The binder covered a mostly helical surface of an Fe-S oxidoreductase from Fundidesulfovibrio, where a patch of leucines and phenylalanines is rimmed by charged side chains and loops. All structures and binding outcomes here were computed, and none was measured.

Target sequence: MDHAPGALTCRRCGRCCQAGPPALHKDDLELLAAGAITRDRLVTLRAGELARDNVRGGLAPLARELVRLASAETGHACVFHEPDAARCAIHHARPAECRLLFCRDPRTLVDYYSRDRLTRADIVPQEGALAELARFHDKTFPAARIMALARRAAEGSAAANAELSELASAEDRFRRAFLERTGTPGGELDFLFGRALPRLCAPFGVSIPF

Starting binder, a 76-residue minibinder: RRRDDDDDDDFFRRYFAASREERRRNFDEDFRQFERMLDRLLEQMESMDPEELKPAFGFSSDLARRILRFLRRRKR

Backbone model:
Amino acid sequence: MDHAPGALTCRRCGRCCQAGPPALHKDDLELLAAGAITRDRLVTLRAGELARDNVRGGLAPLARELVRLASAETGHACVFHEPDAARCAIHHARPAECRLLFCRDPRTLVDYYSRDRLTRADIVPQEGALAELARFHDKTFPAARIMALARRAAEGSAAANAELSELASAEDRFRRAFLERTGTPGGELDFLFGRALPRLCAPFGVSIPF
Amino acid sequence: RRRDDDDDDDFFRRYFAASREERRRNFDEDFRQFERMLDRLLEQMESMDPEELKPAFGFSSDLARRILRFLRRRKR
């Protein structure tokens, strides 16, 4: 309920970790530099994707790209939440959003939520070949246009569903080529190229065979 | 000031407004371009040490070493 001045602490109950992973902000760049959080534990959400709004709840289209921590393989919990121990594996190096204690007072997050969120441009040098590759992927598979197709497929368009299937197969081919040629772990793909097309379309309930 | 508009128009013409055959051809062209860009990236990486890869591409030390080990085995 109330707490003494200067006694604001995390109770380590795990509720915010289970609610979903945080977005990263400019203050979190030092966590990446120190290696406390690695890129294979990050996911990029591109402009136009449907994403959970942790302040308002529910899904809304993103106005701007953000980078967040990955989710666990199942469910919505943060990748660093340890369910057996009911704790955060990186509690001492938590991202800024986690340190605001919004589970105790949601108002702490409201003003902070949209400020200085990281994009891939803050993490990958933009003049390099890797950034060019990611930009080419985004141009070939633009998230906002894929969301528009997904909406029409959900409304019953067989043509939109067929186009999504073709695009999903095509994007999977790009992703596989990158993994096969570089030997990187699959987690890097979600940071570099964002979420795969079937994952982008999942909120619409559309089945995408390919 | 046309970047977003150009990208939308390109996607619309190549994948949304095109026939099925045109879409397949356009994808094959784009995949070949992606492969060429990937070849250039890999060639650059092979010429670098892990310490150079980190600032050039933003890799962690562990990732940079893993990629180099993988690329070196493939050259044999």

The binder's helix 2 laid F31, F34, M37, L38 and L41 across the hydrophobic patch. Helix 1 lay beside it, the stretch from F57 to F59 met target R39, and helix 4 followed the target's T182 to P185. Each variant was made from the best design so far, initially this one, and compared with it.

Y15K/F70L changed two aromatics: Y15 in helix 1 had rested on target L167, and F70 in helix 4 on target T182 and G183. The variant came out behind in the prediction and was dropped. K15 found no lasting partner, L70 only grazed its site, and binder F11 and F16 lost contacts too. Less hydrophobic cover at either site could have been responsible.

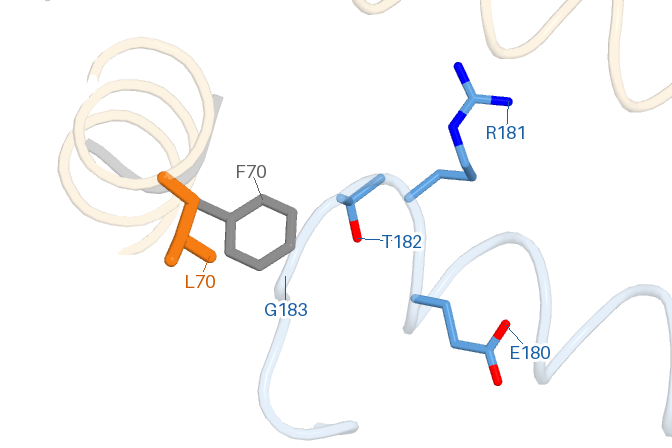
F70L beside target E180 to G183, with the old side chain in gray, the new one in orange and target residues in blue. These views use one predicted model apiece and draw its polar contacts as dashes; some don't hold up in repeat predictions, and the text doesn't count them.

In A56L/F70Q, the helix 3 alanine had only brushed target P125, while F70 again started on target T182 and G183. Predicted binding was weaker, so neither mutation was kept. L56 reached target G128 and Q70 retained both neighbours, but binder G58 lost its backbone hydrogen bond to target R39. The leucine may have displaced the nearby loop, or glutamine may have been a poor substitute for a flat ring.

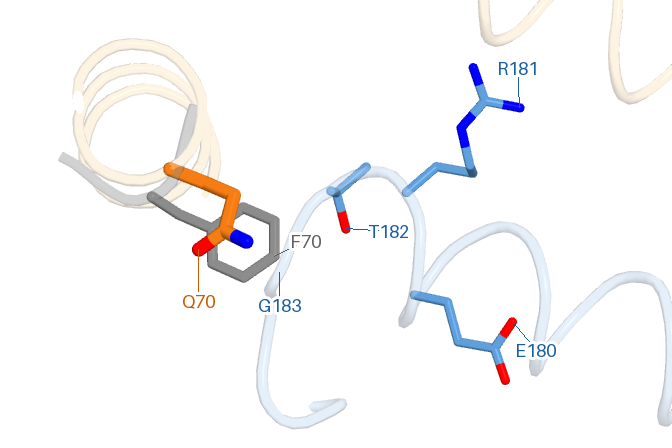
F70Q with target E180, R181, T182 and G183.

Q33W/F34I altered the middle of helix 2, where Q33 had touched target F136 and F34 had nestled among target L133, F136, F174 and F193. This variant scored far below the starting design and was discarded. W33 added target E132, but I34 reached only F136 and F174, and helix 1 changed partners. Isoleucine probably left the aromatic pocket underfilled, although the bulky tryptophan could have contributed.

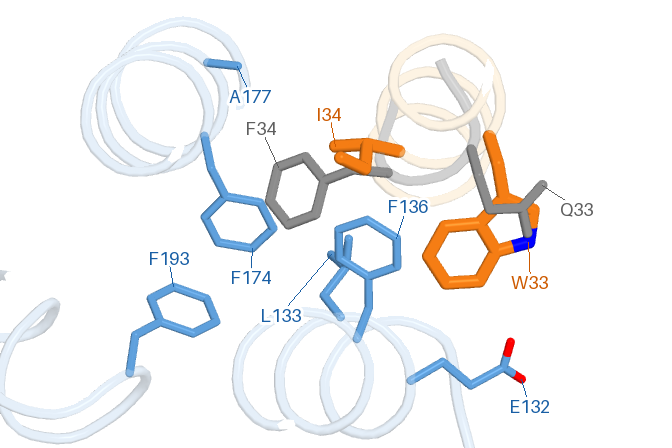
Q33W/F34I among target E132, L133, F136, F174 and F193.

D28E/Q44V, also in helix 2, replaced an aspartate that formed a salt bridge with target R173 and a glutamine that skimmed target A129. Predicted affinity was lower, and the starting design stayed. E28 preserved the bridge, while V44 had no stable contact. These small differences did not explain the result.

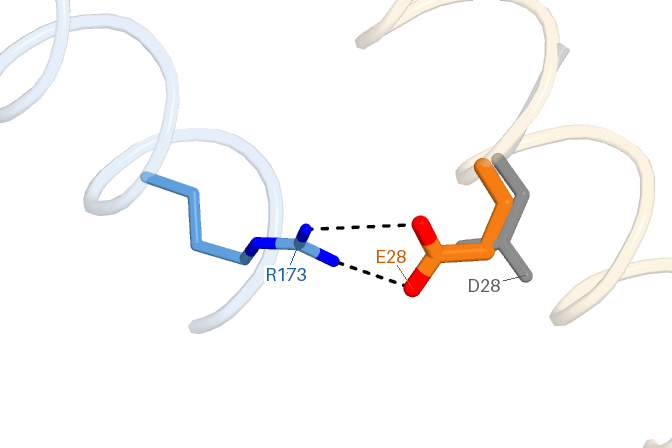
D28E next to target R173.

M37I/L42I put two isoleucines into helix 2. M37 had lain against target E132, L133 and F136, and L42 against target R181 and T182. The pair came out ahead in the prediction and became the best design so far. I37 kept all three partners and I42 kept only R181, while binder F27, D30 and F70 gained contacts with target E166, T140 and E180, respectively. The less flexible side chains may have seated the helix better, but neither mutation was tested alone.

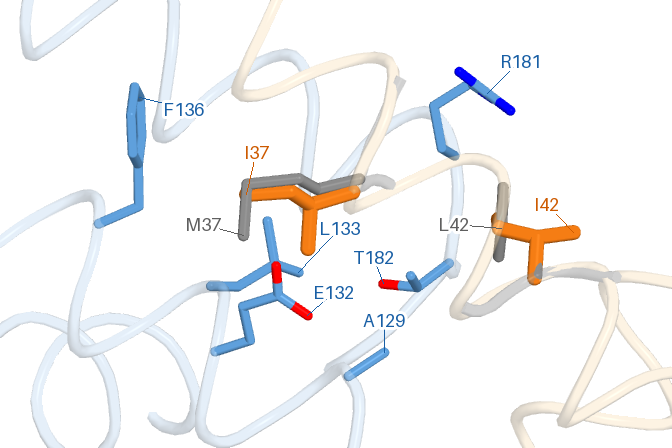
M37I/L42I with target E132, L133, F136, R181 and T182.

I42F/R66K came next. I42 had leaned on target R181, and R66 in helix 4 had touched target P185 and hydrogen-bonded to the backbone of target G183. The variant was expected to be a much weaker binder and was set aside. F42 contacted target R181 and T182, but K66 hardly reached the surface, and binder I67 left target T184. The ring may have crowded helix 4 away, or the lost hydrogen bond may have mattered.

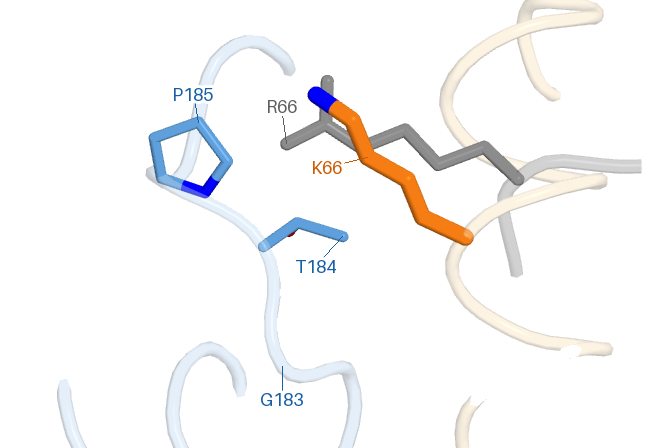
R66K beside target G183, T184 and P185.

D7V/L38V replaced a helix 1 aspartate paired with target K139 and a helix 2 leucine surrounded by target L133, A177, F178 and R181. Predicted binding was about the same, and the mutations were not carried forward. V7 had no steady partner, and V38 held only target L133 and R181. New contacts elsewhere, including a salt bridge from binder E35 to target R181, may have offset the losses.

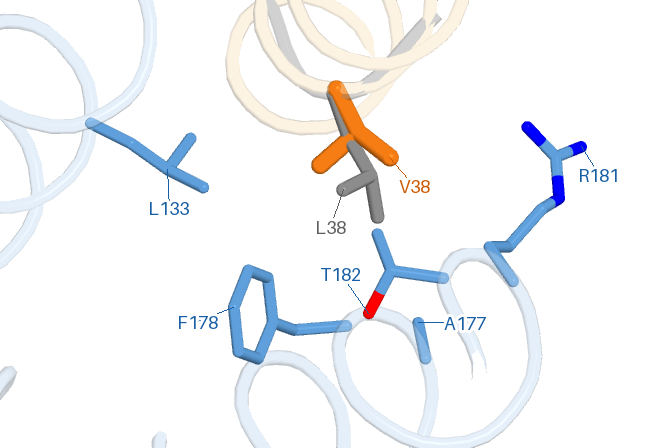
L38V among target L133, A177, F178 and R181.

Before D30A/F57Y, D30 in helix 2 had touched target F136 and T140, and F57 in helix 3 had rested on target L130 with its backbone hydrogen-bonded to target R39. The variant scored roughly level with the best design so far, which stayed in place. A30 kept target F136, and Y57 reproduced both interactions of the phenylalanine, suggesting that there was room for a hydroxyl on the ring.

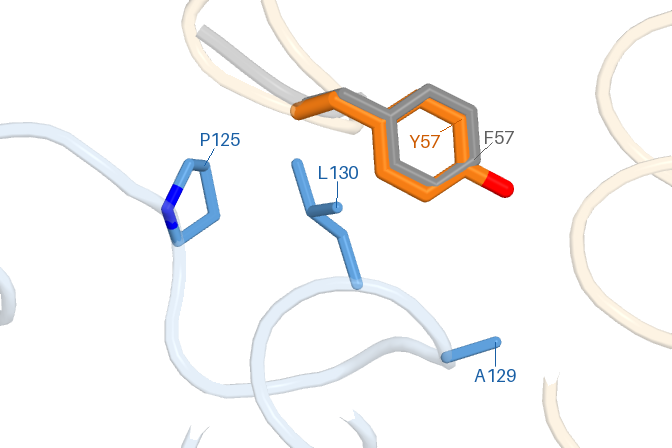
F57Y near target P125, A129 and L130.

G58E/F59Q changed the loop after helix 3. The backbone of G58 had hydrogen-bonded to target R39, and F59 had lain against target R39 and L130. Predicted affinity was far lower, and the pair was rejected. Both new side chains made only glancing contact, and the backbone bonds from binder positions 57 and 58 disappeared. The loop probably depended on glycine's flexibility, the ring's packing or both.

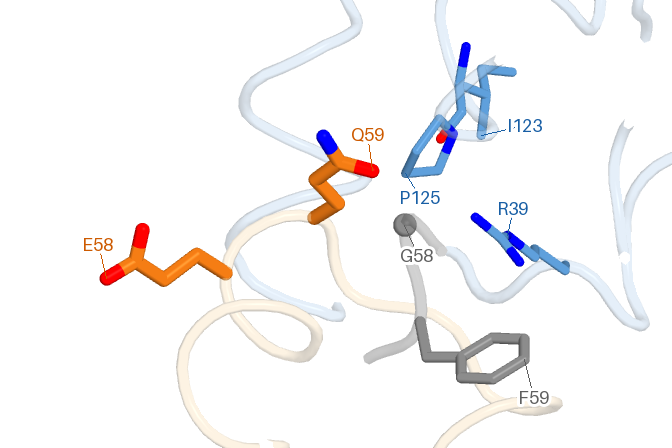
G58E/F59Q near target R39, I123 and P125, with the old binder laid onto the new pose.

With D8I/F57L, the residues exchanged were a helix 1 aspartate bridged to target R145 and the phenylalanine on target L130. The variant scored below the best design so far and was not kept. I8 made no lasting contact, whereas L57 retained L130 and the backbone bond to target R39. Helix 4 also lost several contacts. Either the missing salt bridge or the smaller side chain at 57 could have accounted for the decline.

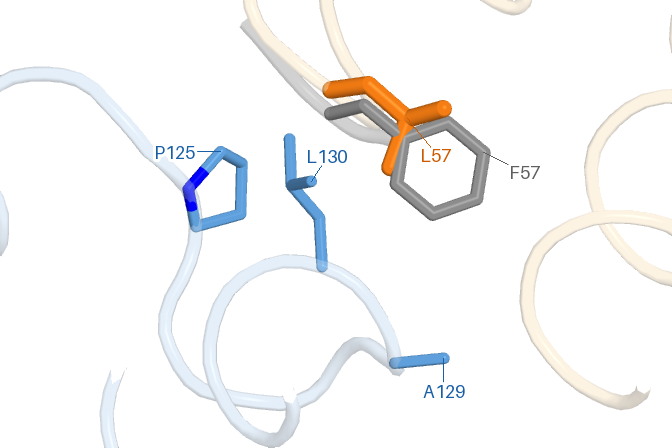
F57L near target P125, A129 and L130.

L41F/I67Q involved a helix 2 leucine that had sat on target A129 and L130 and a helix 4 isoleucine that had sat on target T184. It came out far behind in the prediction and was dropped. F41 reached target L130, L133, F178 and T182, and Q67 hydrogen-bonded to T184, but binder G58 and F59 lost their respective holds on target R39 and L130. Despite its extra contacts, the ring may have wedged the loop aside, and burying a polar glutamine may also have been costly.

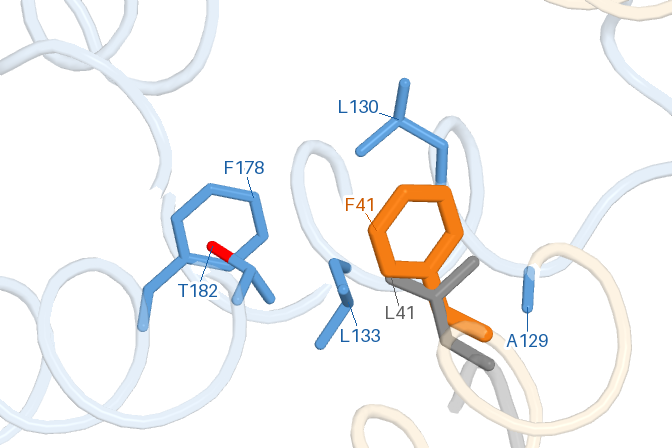
L41F among target A129, L130, L133, F178 and T182.

F11M/I67H changed the same isoleucine on target T184, together with F11 in helix 1, which had touched target P142, R145 and L167. Predicted binding was weaker, so the M37I/L42I design remained. M11 had no stable partner, while H67 touched target T182 and T184 and hydrogen-bonded to the T182 backbone. As with glutamine, a hydrogen bond may not have made up for nonpolar packing at 67, though the loss of F11 was another possible cause.

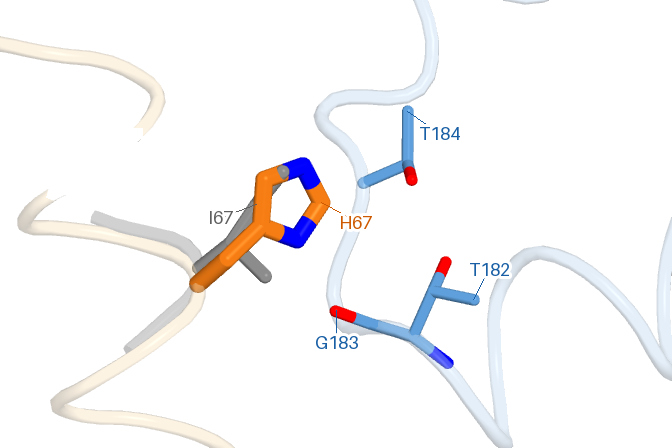
I67H beside target T182, G183 and T184.

In F27L/L63N, the helix 2 phenylalanine had covered target E166, L167 and A170, and the helix 4 leucine had touched target P185. Predicted affinity was higher, and both mutations joined the best design so far. L27 kept target L167 and A170, while N63 kept P185 and added a hydrogen bond to target E188. Binder F34 gained target F178, and I42 and M45 gained target T182, although F11 lost contacts. The smaller residue at 27 may have let helix 2 settle, or the amide may have better suited the acidic rim.

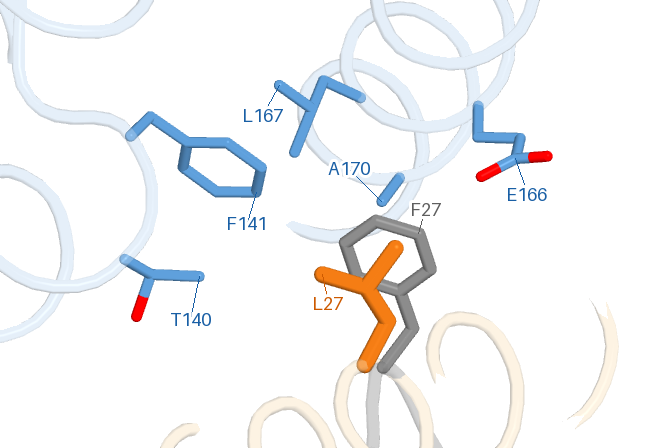
F27L with target T140, F141, E166, L167 and A170.

Q33N/R40M altered the flank of helix 2, where Q33 had touched target F136 and R40 had formed a salt bridge with target E132. Predicted binding was essentially unchanged, and the variant was not adopted. N33 stayed on F136, while M40 only grazed target A129 and E132. The bridge probably contributed little, as is common for exposed ion pairs.

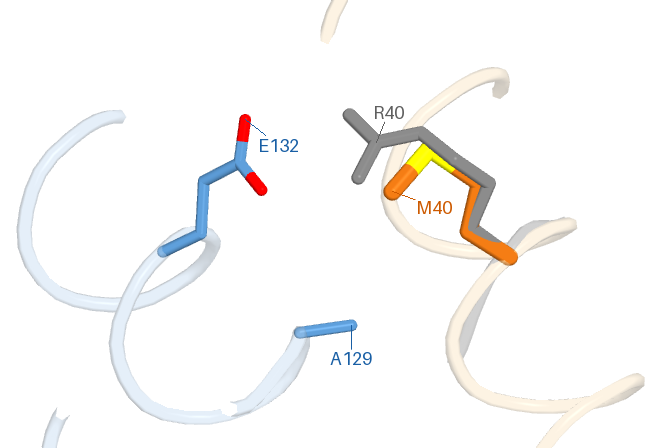
R40M beside target A129 and E132.

D28Q/Q33M replaced the aspartate bridged to target R173 and the glutamine on target F136. It scored about even with the best design so far and was not taken up. Q28 hydrogen-bonded to R173 and M33 lay on F136, so each seemed an adequate stand-in.

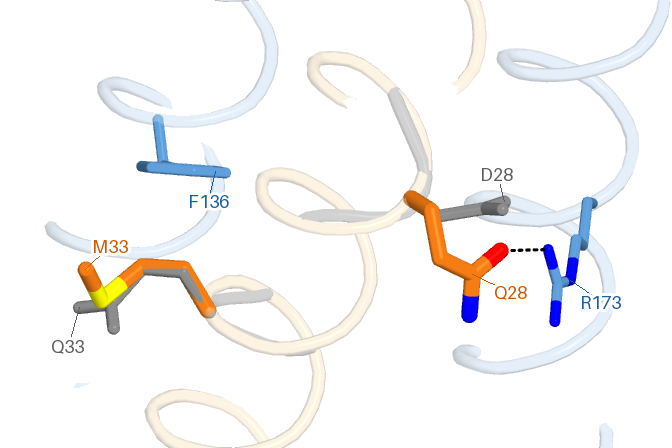
D28Q/Q33M with target F136 and R173.

The best design overall carried F27L/M37I/L42I/L63N. It was expected to be a stronger binder than the starting design, and its interface was predicted with confidence.

Final sequence: RRRDDDDDDDFFRRYFAASREERRRNLDEDFRQFERILDRLIEQMESMDPEELKPAFGFSSDNARRILRFLRRRKR

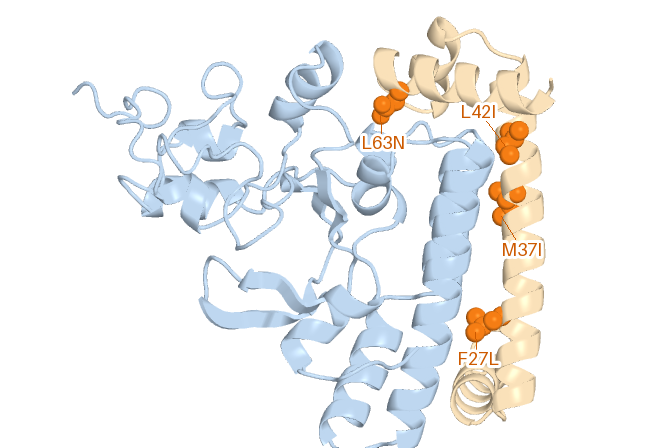
The final complex, with the target in pale blue, the binder in pale orange and the side chains that differ from the start as orange spheres.

The predictions favored a closely fitted hydrophobic face on binder helix 2: F31 and F34 against target F174, with F34 also reaching L133 and F136, and aliphatic side chains at 27, 37, 38, 41 and 42. Around it, they favored an aromatic at binder position 57 followed by G58 and F59 at target R39 and L130, and a helix 4 offering N63 to target E188, nonpolar I67 to T184 and aromatic F70 to T182 and G183. Binder positions 30 and 40 tolerated change, as did 33 with asparagine or methionine and 38 with valine. Because mutations came in pairs, these preferences are inferences. The changes to avoid, each part of a large predicted loss, were a smaller residue at 34 alongside tryptophan at 33, phenylalanine at 41 or 42, lysine at 66, glutamine at 67, and polar replacements for the G58 and F59 loop.